The starting design is a nanobody of 116 residues, and its target is the HTH-type transcriptional activator HxlR from Bacteroidota, or possibly one domain of it.

Target sequence: MRLLWFIIEGFQRPSELQRKIPGASSRVLNVQLKELENHELVEKIIYPVVPPKVEYFLTEFGKSLIPVIGAIGQWGDEHDQRLRTLIEKNIQP

Starting nanobody: EVQLVESGGGLVQAGGSLGLSCSASGLDFRSYRMGWYRQAPGKQREFVARIRSTGTTLYADTVKGRFTISRDNAKNTVYLQMNSLKPEDTAVYYCSSLNDNDDQYWGQGTLVTVSS

A model of the two together, with the target as the first chain:
Amino acid sequence: MRLLWFIIEGFQRPSELQRKIPGASSRVLNVQLKELENHELVEKIIYPVVPPKVEYFLTEFGKSLIPVIGAIGQWGDEHDQRLRTLIEKNIQP
Amino acid sequence: EVQLVESGGGLVQAGGSLGLSCSASGLDFRSYRMGWYRQAPGKQREFVARIRSTGTTLYADTVKGRFTISRDNAKNTVYLQMNSLKPEDTAVYYCSSLNDNDDQYWGQGTLVTVSS
């Protein structure tokens, strides 16, 4: 979900995405990008230039998820205090 | 051997429409993502549109709403319907195919000229 959100915000190159998710290795990032690509949520564009350039874009199918992601976020905002309380009850030292 | 052959290019007035087609051979068409790129004189080749065998699409912002990509898997053919053409759409249009190993193949191109 976080990777897809950054692509929605316009971060399209693997190096840009890595900077936004510093806790993930480049291997993990590439696996996640491949999964999004395989599910047709994003598309890899390979530009025939020197040096070679690769960018990831949302497909029309991927864009259909934007309202769903927005609704989940709104639900989270509306229930923020309850969710914080539930998380604190389940946190272990 | 993968072969992609474009057709349908020509001269058209601004505001007009033109349909391109690309016939593919030497590949398992259903396993390839098909697309269009274009190259204006003195410019780098740029992405125009892509379509998966499932029908999932992506368009460049500069053509969104004006161009429609489609494919006929039974005929191994991909199409680009170009409406509301502008002089800046003048370019050589290239059919492309991409497999899951990032192998990308190209046609020879078809020239589209949009005059005022």

Numbering runs sequentially along each chain, with no antibody scheme. The nanobody lies across the target's strands and the neighboring helices and loops. Its CDR1 and CDR2 face the target's acidic Glu37, Glu40 and Glu43, while CDR3 and several framework residues meet the stretch from Lys44 to Val49. All structures and binding effects here are computed, and none has been measured.

## Design 1: Arg50 to Asp

Replacing Arg50 in CDR2 with Asp makes for a far worse predicted binder. The arginine packs against the target's Glu43, forms a salt bridge with it and hydrogen bonds to the backbone of Lys44. The variant has no reliable pose, plausibly because Asp brings a negative charge toward Glu43 and is too short to reach that backbone.

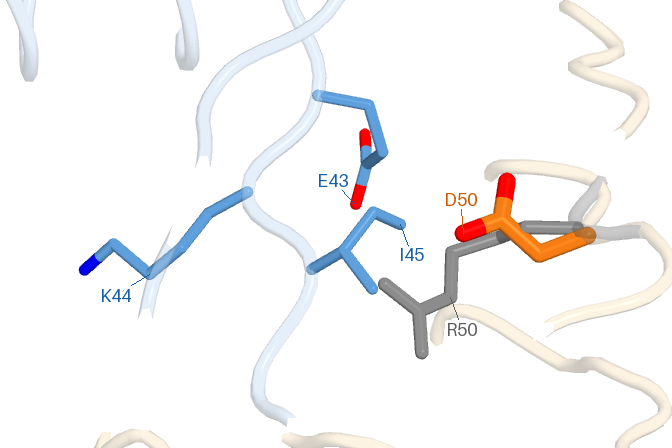
Arg50 to Asp, overlaid on the earlier pose near Glu43, Lys44 and Ile45, with the old side chain gray, the new one orange and target residues blue. The close-ups each come from a single predicted structure, whose polar contacts are dashed; the description keeps to bonds found in a majority of the models.

## Design 2: Leu98 to Met

Changing Leu98 in CDR3 to Met is predicted to enhance affinity. Leucine only grazes the target's Glu43, Lys44 and Ile46, and methionine is just as lightly engaged with Glu37, Lys44 and Ile46. A flexible, unbranched chain may fit more comfortably, but the contacts don't explain the gain. This becomes the running best, and Met98 is carried forward.

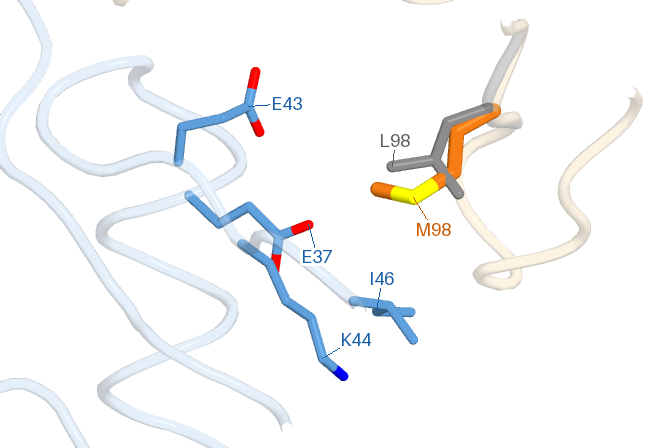
Leu98 to Met, with the target's Glu37, Glu43, Lys44 and Ile46.

## Design 3: Arg52 to Asp

With Asp in place of CDR2's Arg52, the modelled complex binds much less tightly than the running best. Arg52 forms salt bridges with the target's Glu40 and Glu43 and hydrogen bonds to the backbone of Glu37. No dependable pose emerges with Asp, which these glutamates would likely repel.

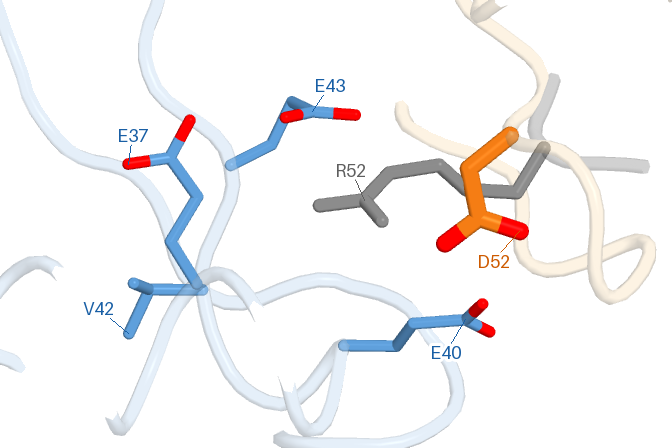
Arg52 to Asp, overlaid on the earlier pose beside the target's Glu37, Glu40 and Glu43.

## Design 4: Thr54 to Ser, Asp102 to Glu

When you put Ser at position 54 and Glu at 102, predicted affinity roughly holds. In CDR2, serine keeps threonine's hydrogen bond to the target's Glu40 but gives up the packing. In CDR3, glutamate repeats aspartate's salt bridge to the target's Lys44 and its packing on Lys44 and Ile46.

Elsewhere, the binder's Arg50 gains contact with Ile45, and its Gln104 loses a hydrogen bond to the Ile46 backbone. Both replacements preserve the polar chemistry, which may explain the even result. Neither is kept.

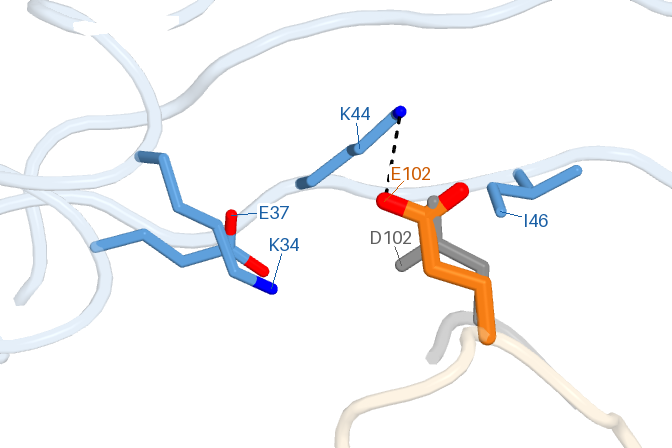
Asp102 to Glu, with the target's Lys34, Glu37, Lys44 and Ile46.

## Design 5: Arg50 to His, Gln104 to Ile

Replacing Arg50 with His and CDR3's Gln104 with Ile gives a much weaker binder in the prediction. Histidine rests against the target's Ile45, without arginine's links to Glu43 and Lys44. Isoleucine packs on the target's Ile46 but cannot supply glutamine's hydrogen bond, and the binder's Thr57 loses its backbone bond to Glu60. Packing seems a poor substitute for these polar contacts, though either replacement could be responsible.

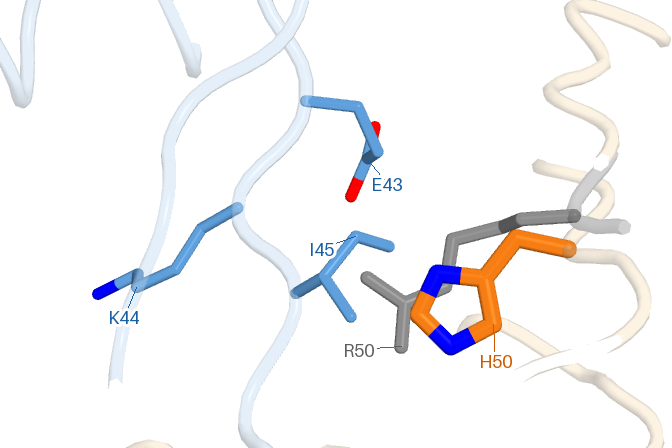
Arg50 to His, near the target's Glu43, Lys44 and Ile45.

## Design 6: Arg33 to Thr, Leu58 to Gln

Changing Arg33 to Thr and Leu58 to Gln is expected to reduce affinity sharply. Arg33, in CDR1, makes salt bridges with the target's Glu37 and Glu43, while Leu58, in CDR2, packs against Glu43, Ile45 and Phe57. The variant cannot be placed with confidence. Losing a positive charge beside the glutamates is a plausible cause, but the effect of Gln58 cannot be separated from it.

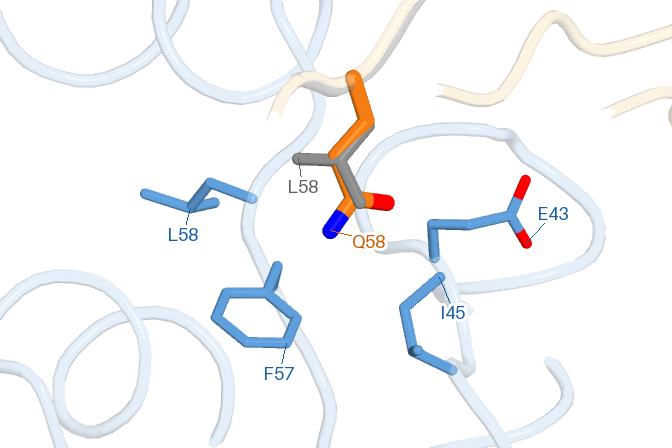
Leu58 to Gln, overlaid on the earlier pose by the target's Glu43, Ile45 and Phe57.

## Design 7: Leu58 to Thr, Asp102 to Glu

With Leu58 changed to Thr and Asp102 to Glu, the complex is predicted to bind more tightly than the running best. Threonine still touches the target's Glu43 and Phe57 but trades Ile45 for Thr59. Glu102 keeps aspartate's contacts, including the salt bridge to Lys44.

The smaller residue at 58 may let the surfaces settle differently. The binder's Tyr37, Phe47 and Arg52 gain packing on the target's Tyr47, Phe57 and Glu43, respectively, while its Gln44 leaves Val49 and its Asp100 loses a hydrogen bond to Lys34. Neither replacement is tested alone, so the credit goes to the pair, and both join Met98 in the new running best.

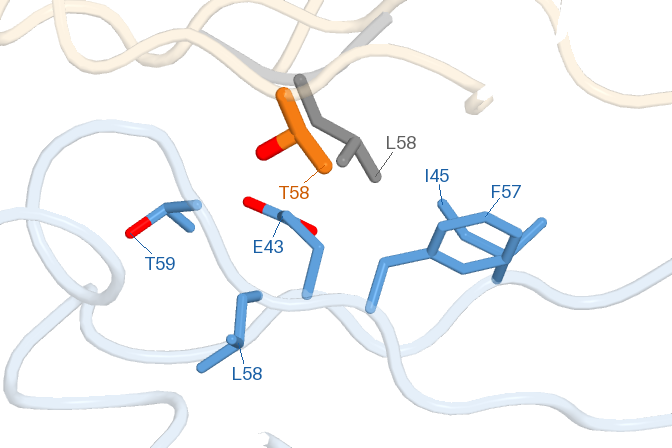
Leu58 to Thr, with the target's Glu43, Ile45, Phe57 and Thr59.

## Design 8: Thr54 to Lys, Thr57 to His

When you put Lys at 54 and His at 57, both in CDR2, computed affinity falls steeply. Thr54 hydrogen bonds to the target's Glu40, and the backbone of Thr57 bonds to that of Glu60. Neither new residue holds a steady contact, and the binder's Thr58 comes away from Phe57. Lysine might seem suited to an acidic surface, but the bulkier pair appears to unseat the loop.

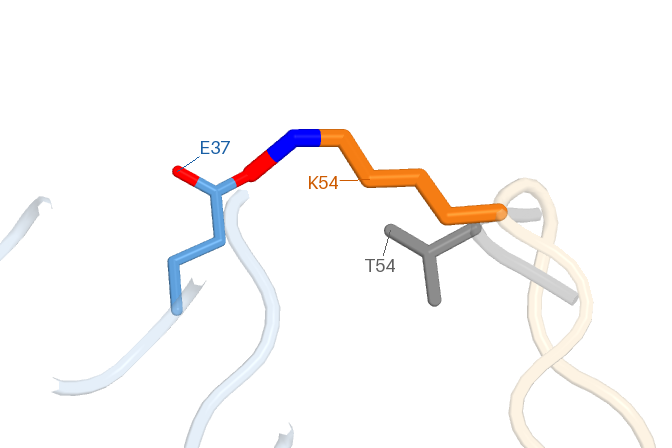
Thr54 to Lys, with the old binder overlaid on the new pose near the target's Glu37.

## Design 9: Arg50 to Val, Thr58 to Ser

Swapping Arg50 for Val and Thr58 for Ser makes for a far poorer predicted binder, with no trustworthy pose. Valine cannot reproduce arginine's bonds to the target's Glu43 and Lys44, and serine offers less surface to pack against Phe57 and Thr59. Design 1 makes the missing arginine the likelier cause, although Ser58 may contribute.

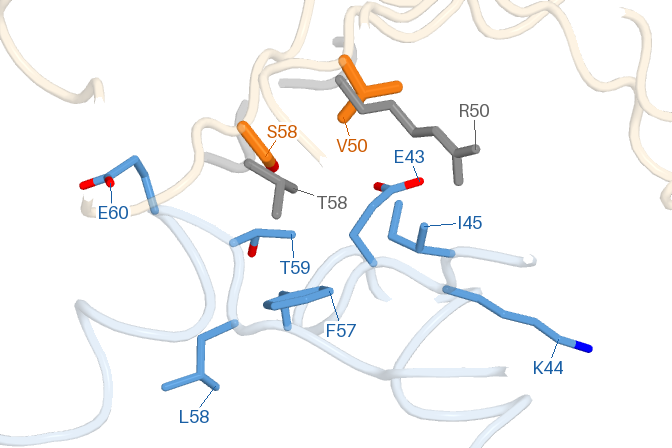
Arg50 to Val and Thr58 to Ser, near the target's Glu43, Lys44, Phe57 and Thr59.

## Design 10: Arg52 to Phe, Thr54 to Ser

Replacing Arg52 with Phe and Thr54 with Ser is predicted to reduce affinity greatly. The ring still packs on the target's Glu40 and Glu43, but the salt bridges vanish, as do arginine's hydrogen bonds to the backbone of Glu37 and Val42. The binder's Tyr37 also loses touch with Tyr47. Serine keeps the hydrogen bond to Glu40 and was tolerated in design 4, so suspicion falls mainly on Phe52.

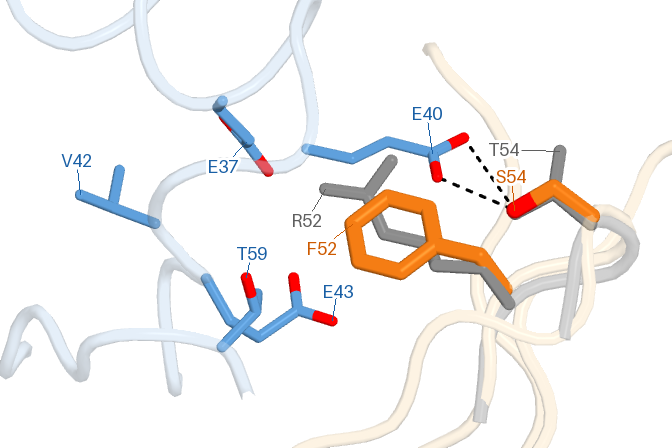
Arg52 to Phe and Thr54 to Ser, with the target's Glu37, Glu40, Val42 and Glu43.

## Design 11: Arg52 and Thr54 to Tyr

With Tyr at both 52 and 54, the modelled complex binds far less tightly than the running best. No convincing pose is found. The pair removes arginine's charge and threonine's short reach to the target's Glu40, and such large rings may also crowd the loop.

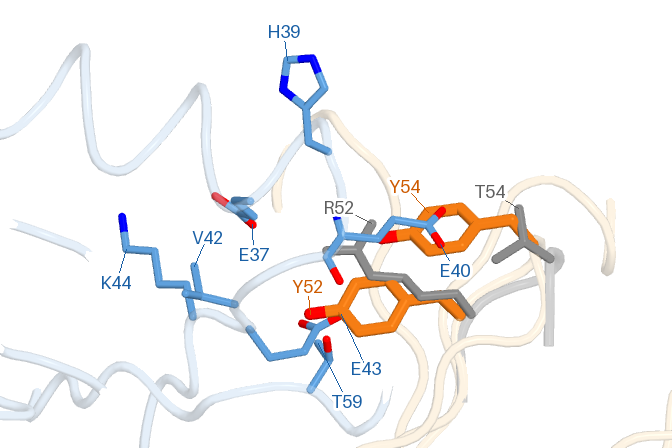
Arg52 to Tyr and Thr54 to Tyr, overlaid on the earlier pose around the target's Glu37, Glu40 and Glu43.

## Design 12: Thr56 to Arg, Thr57 to Glu

When you put Arg at 56 and Glu at 57, expected affinity drops a long way. CDR2's Thr56 hydrogen bonds to the target's Glu40 and packs against Glu40 and Thr59, while Thr57 pairs with the Glu60 backbone. The variant has no reliable pose. Arginine may be too long for this spot, or glutamate may be repelled by Glu60, or both.

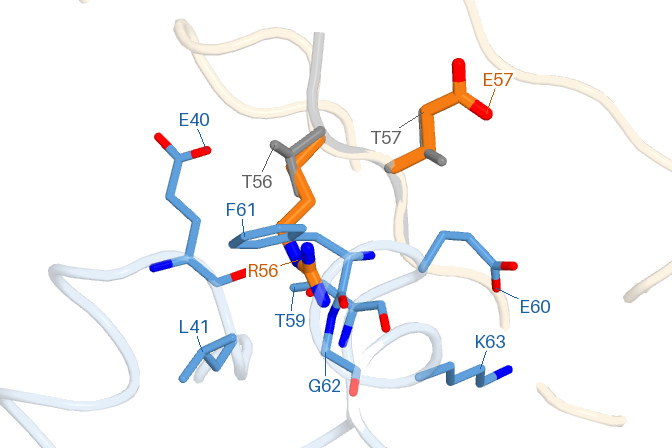
Thr56 to Arg and Thr57 to Glu, overlaid on the earlier pose near the target's Glu40, Thr59 and Glu60.

## Design 13: Glu102 to Leu

Changing Glu102 to Leu gives a much worse binder in the model, one that cannot be placed with any certainty. Leucine could in principle pack on the target's Lys44 and Ile46, but it cannot form glutamate's salt bridge to Lys44. That pairing seems to outweigh any repulsion from the target's nearby Glu37.

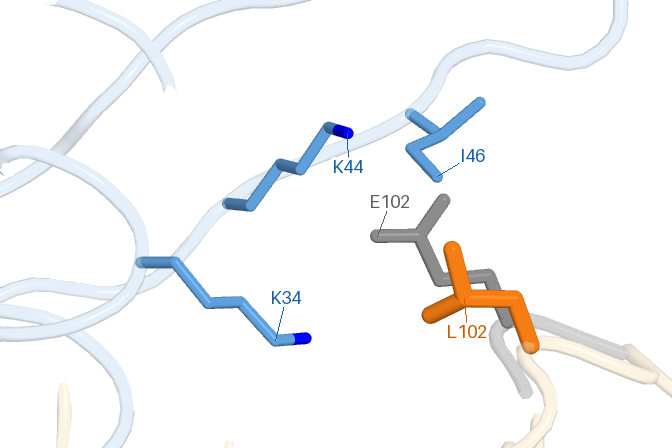
Glu102 to Leu, overlaid on the earlier pose beside the target's Lys34, Lys44 and Ile46.

## Design 14: Arg52 to Tyr

Replacing only Arg52 with Tyr is predicted to cut affinity severely. Again no dependable pose emerges, so this change is damaging even without design 11's Tyr54. A hydroxyl apparently cannot stand in for the charged group that engages the target's Glu40, Glu43 and nearby backbone.

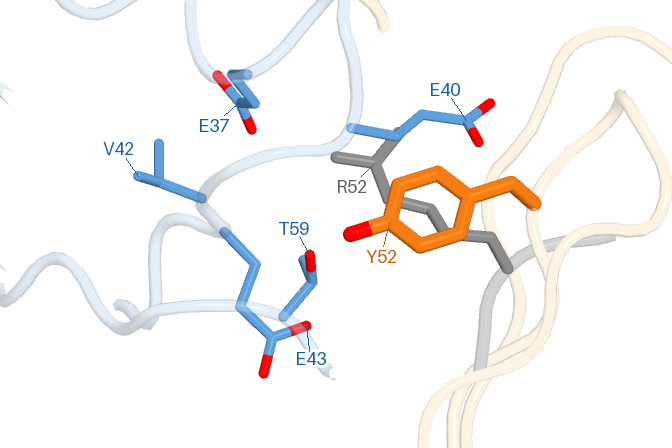
Arg52 to Tyr, with the target's Glu37, Glu40, Val42 and Glu43.

## Design 15: Arg52 to Phe, Thr58 to Val

With Phe at 52 and Val at 58, the computed complex binds much less tightly than the running best. Valine matches threonine's packing on the target's Glu43, Phe57 and Thr59. Phenylalanine touches Glu40, Glu43 and Thr59 but makes none of arginine's polar bonds, which probably explains the loss. The binder's Arg33 shifts its packing from Glu37 to Glu43, and its Gln44 regains Val49.

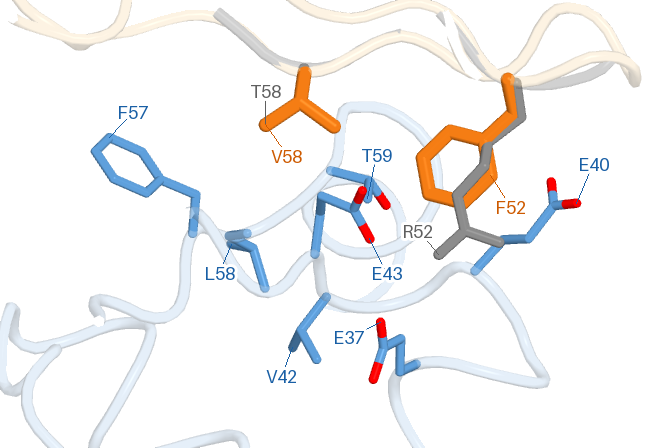
Arg52 to Phe and Thr58 to Val, near the target's Glu40, Glu43, Phe57 and Thr59.

## Design 16: Thr57 to Leu

When you replace Thr57 with Leu, predicted affinity stays about level. The hydrogen bond to the target's Glu60 runs from backbone to backbone and survives the swap. Leucine adds packing against Glu60 without a clear benefit, so Thr57 stays.

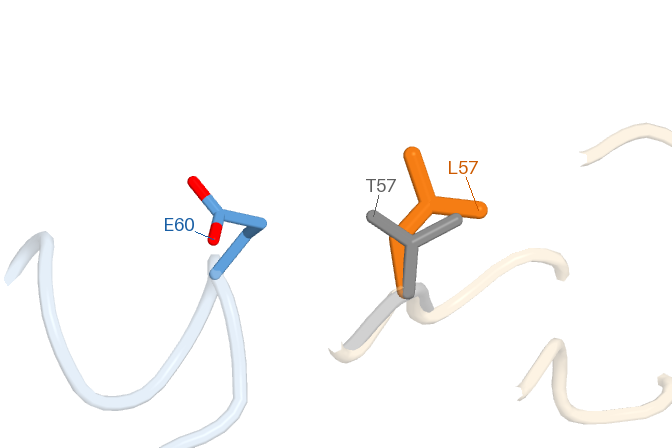
Thr57 to Leu, beside the target's Glu60.

## What this target wants

The best overall is design 7, which carries Leu58 to Thr, Leu98 to Met and Asp102 to Glu. It is predicted to bind far better than the start, though the modelled interface is only moderately certain.

Final nanobody: EVQLVESGGGLVQAGGSLGLSCSASGLDFRSYRMGWYRQAPGKQREFVARIRSTGTTTYADTVKGRFTISRDNAKNTVYLQMNSLKPEDTAVYYCSSMNDNEDQYWGQGTLVTVSS

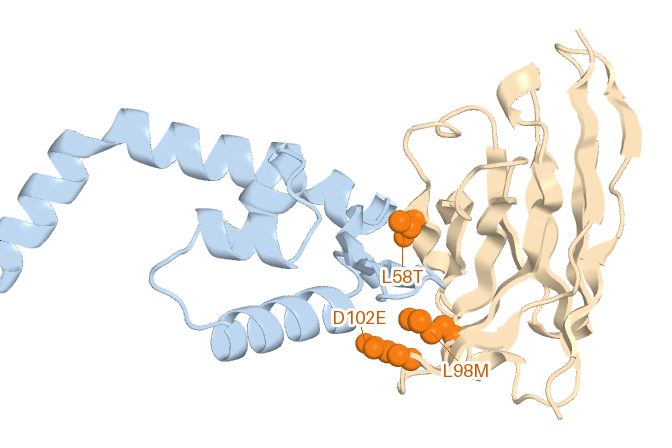
The final complex, with the target pale blue, the binder pale orange and the changed side chains as orange spheres.

The predictions favor arginines facing the target's Glu37, Glu40 and Glu43. The case is strongest at binder positions 50 and 52, where every replacement comes with a large predicted loss, and more tentative at 33. Position 102 wants an acid, Asp or Glu, opposite the target's Lys44.

Along CDR2, the models favor small hydroxyl-bearing residues at 54 and 56 to meet Glu40, though the evidence comes from paired changes. Position 57 accepts Thr or Leu, both of which keep the backbone bond to Glu60. Thr58 together with Glu102 is favored, as is Met at the lightly engaged position 98. The framework's Tyr37, Arg45, Phe47 and Trp106, never varied, supply packing along the target's Ile45 to Pro48.

The predictions argue against placing acids opposite the glutamate cluster, crowding CDR2 with bulky pairs, and trading a salt bridge for hydrophobic contact.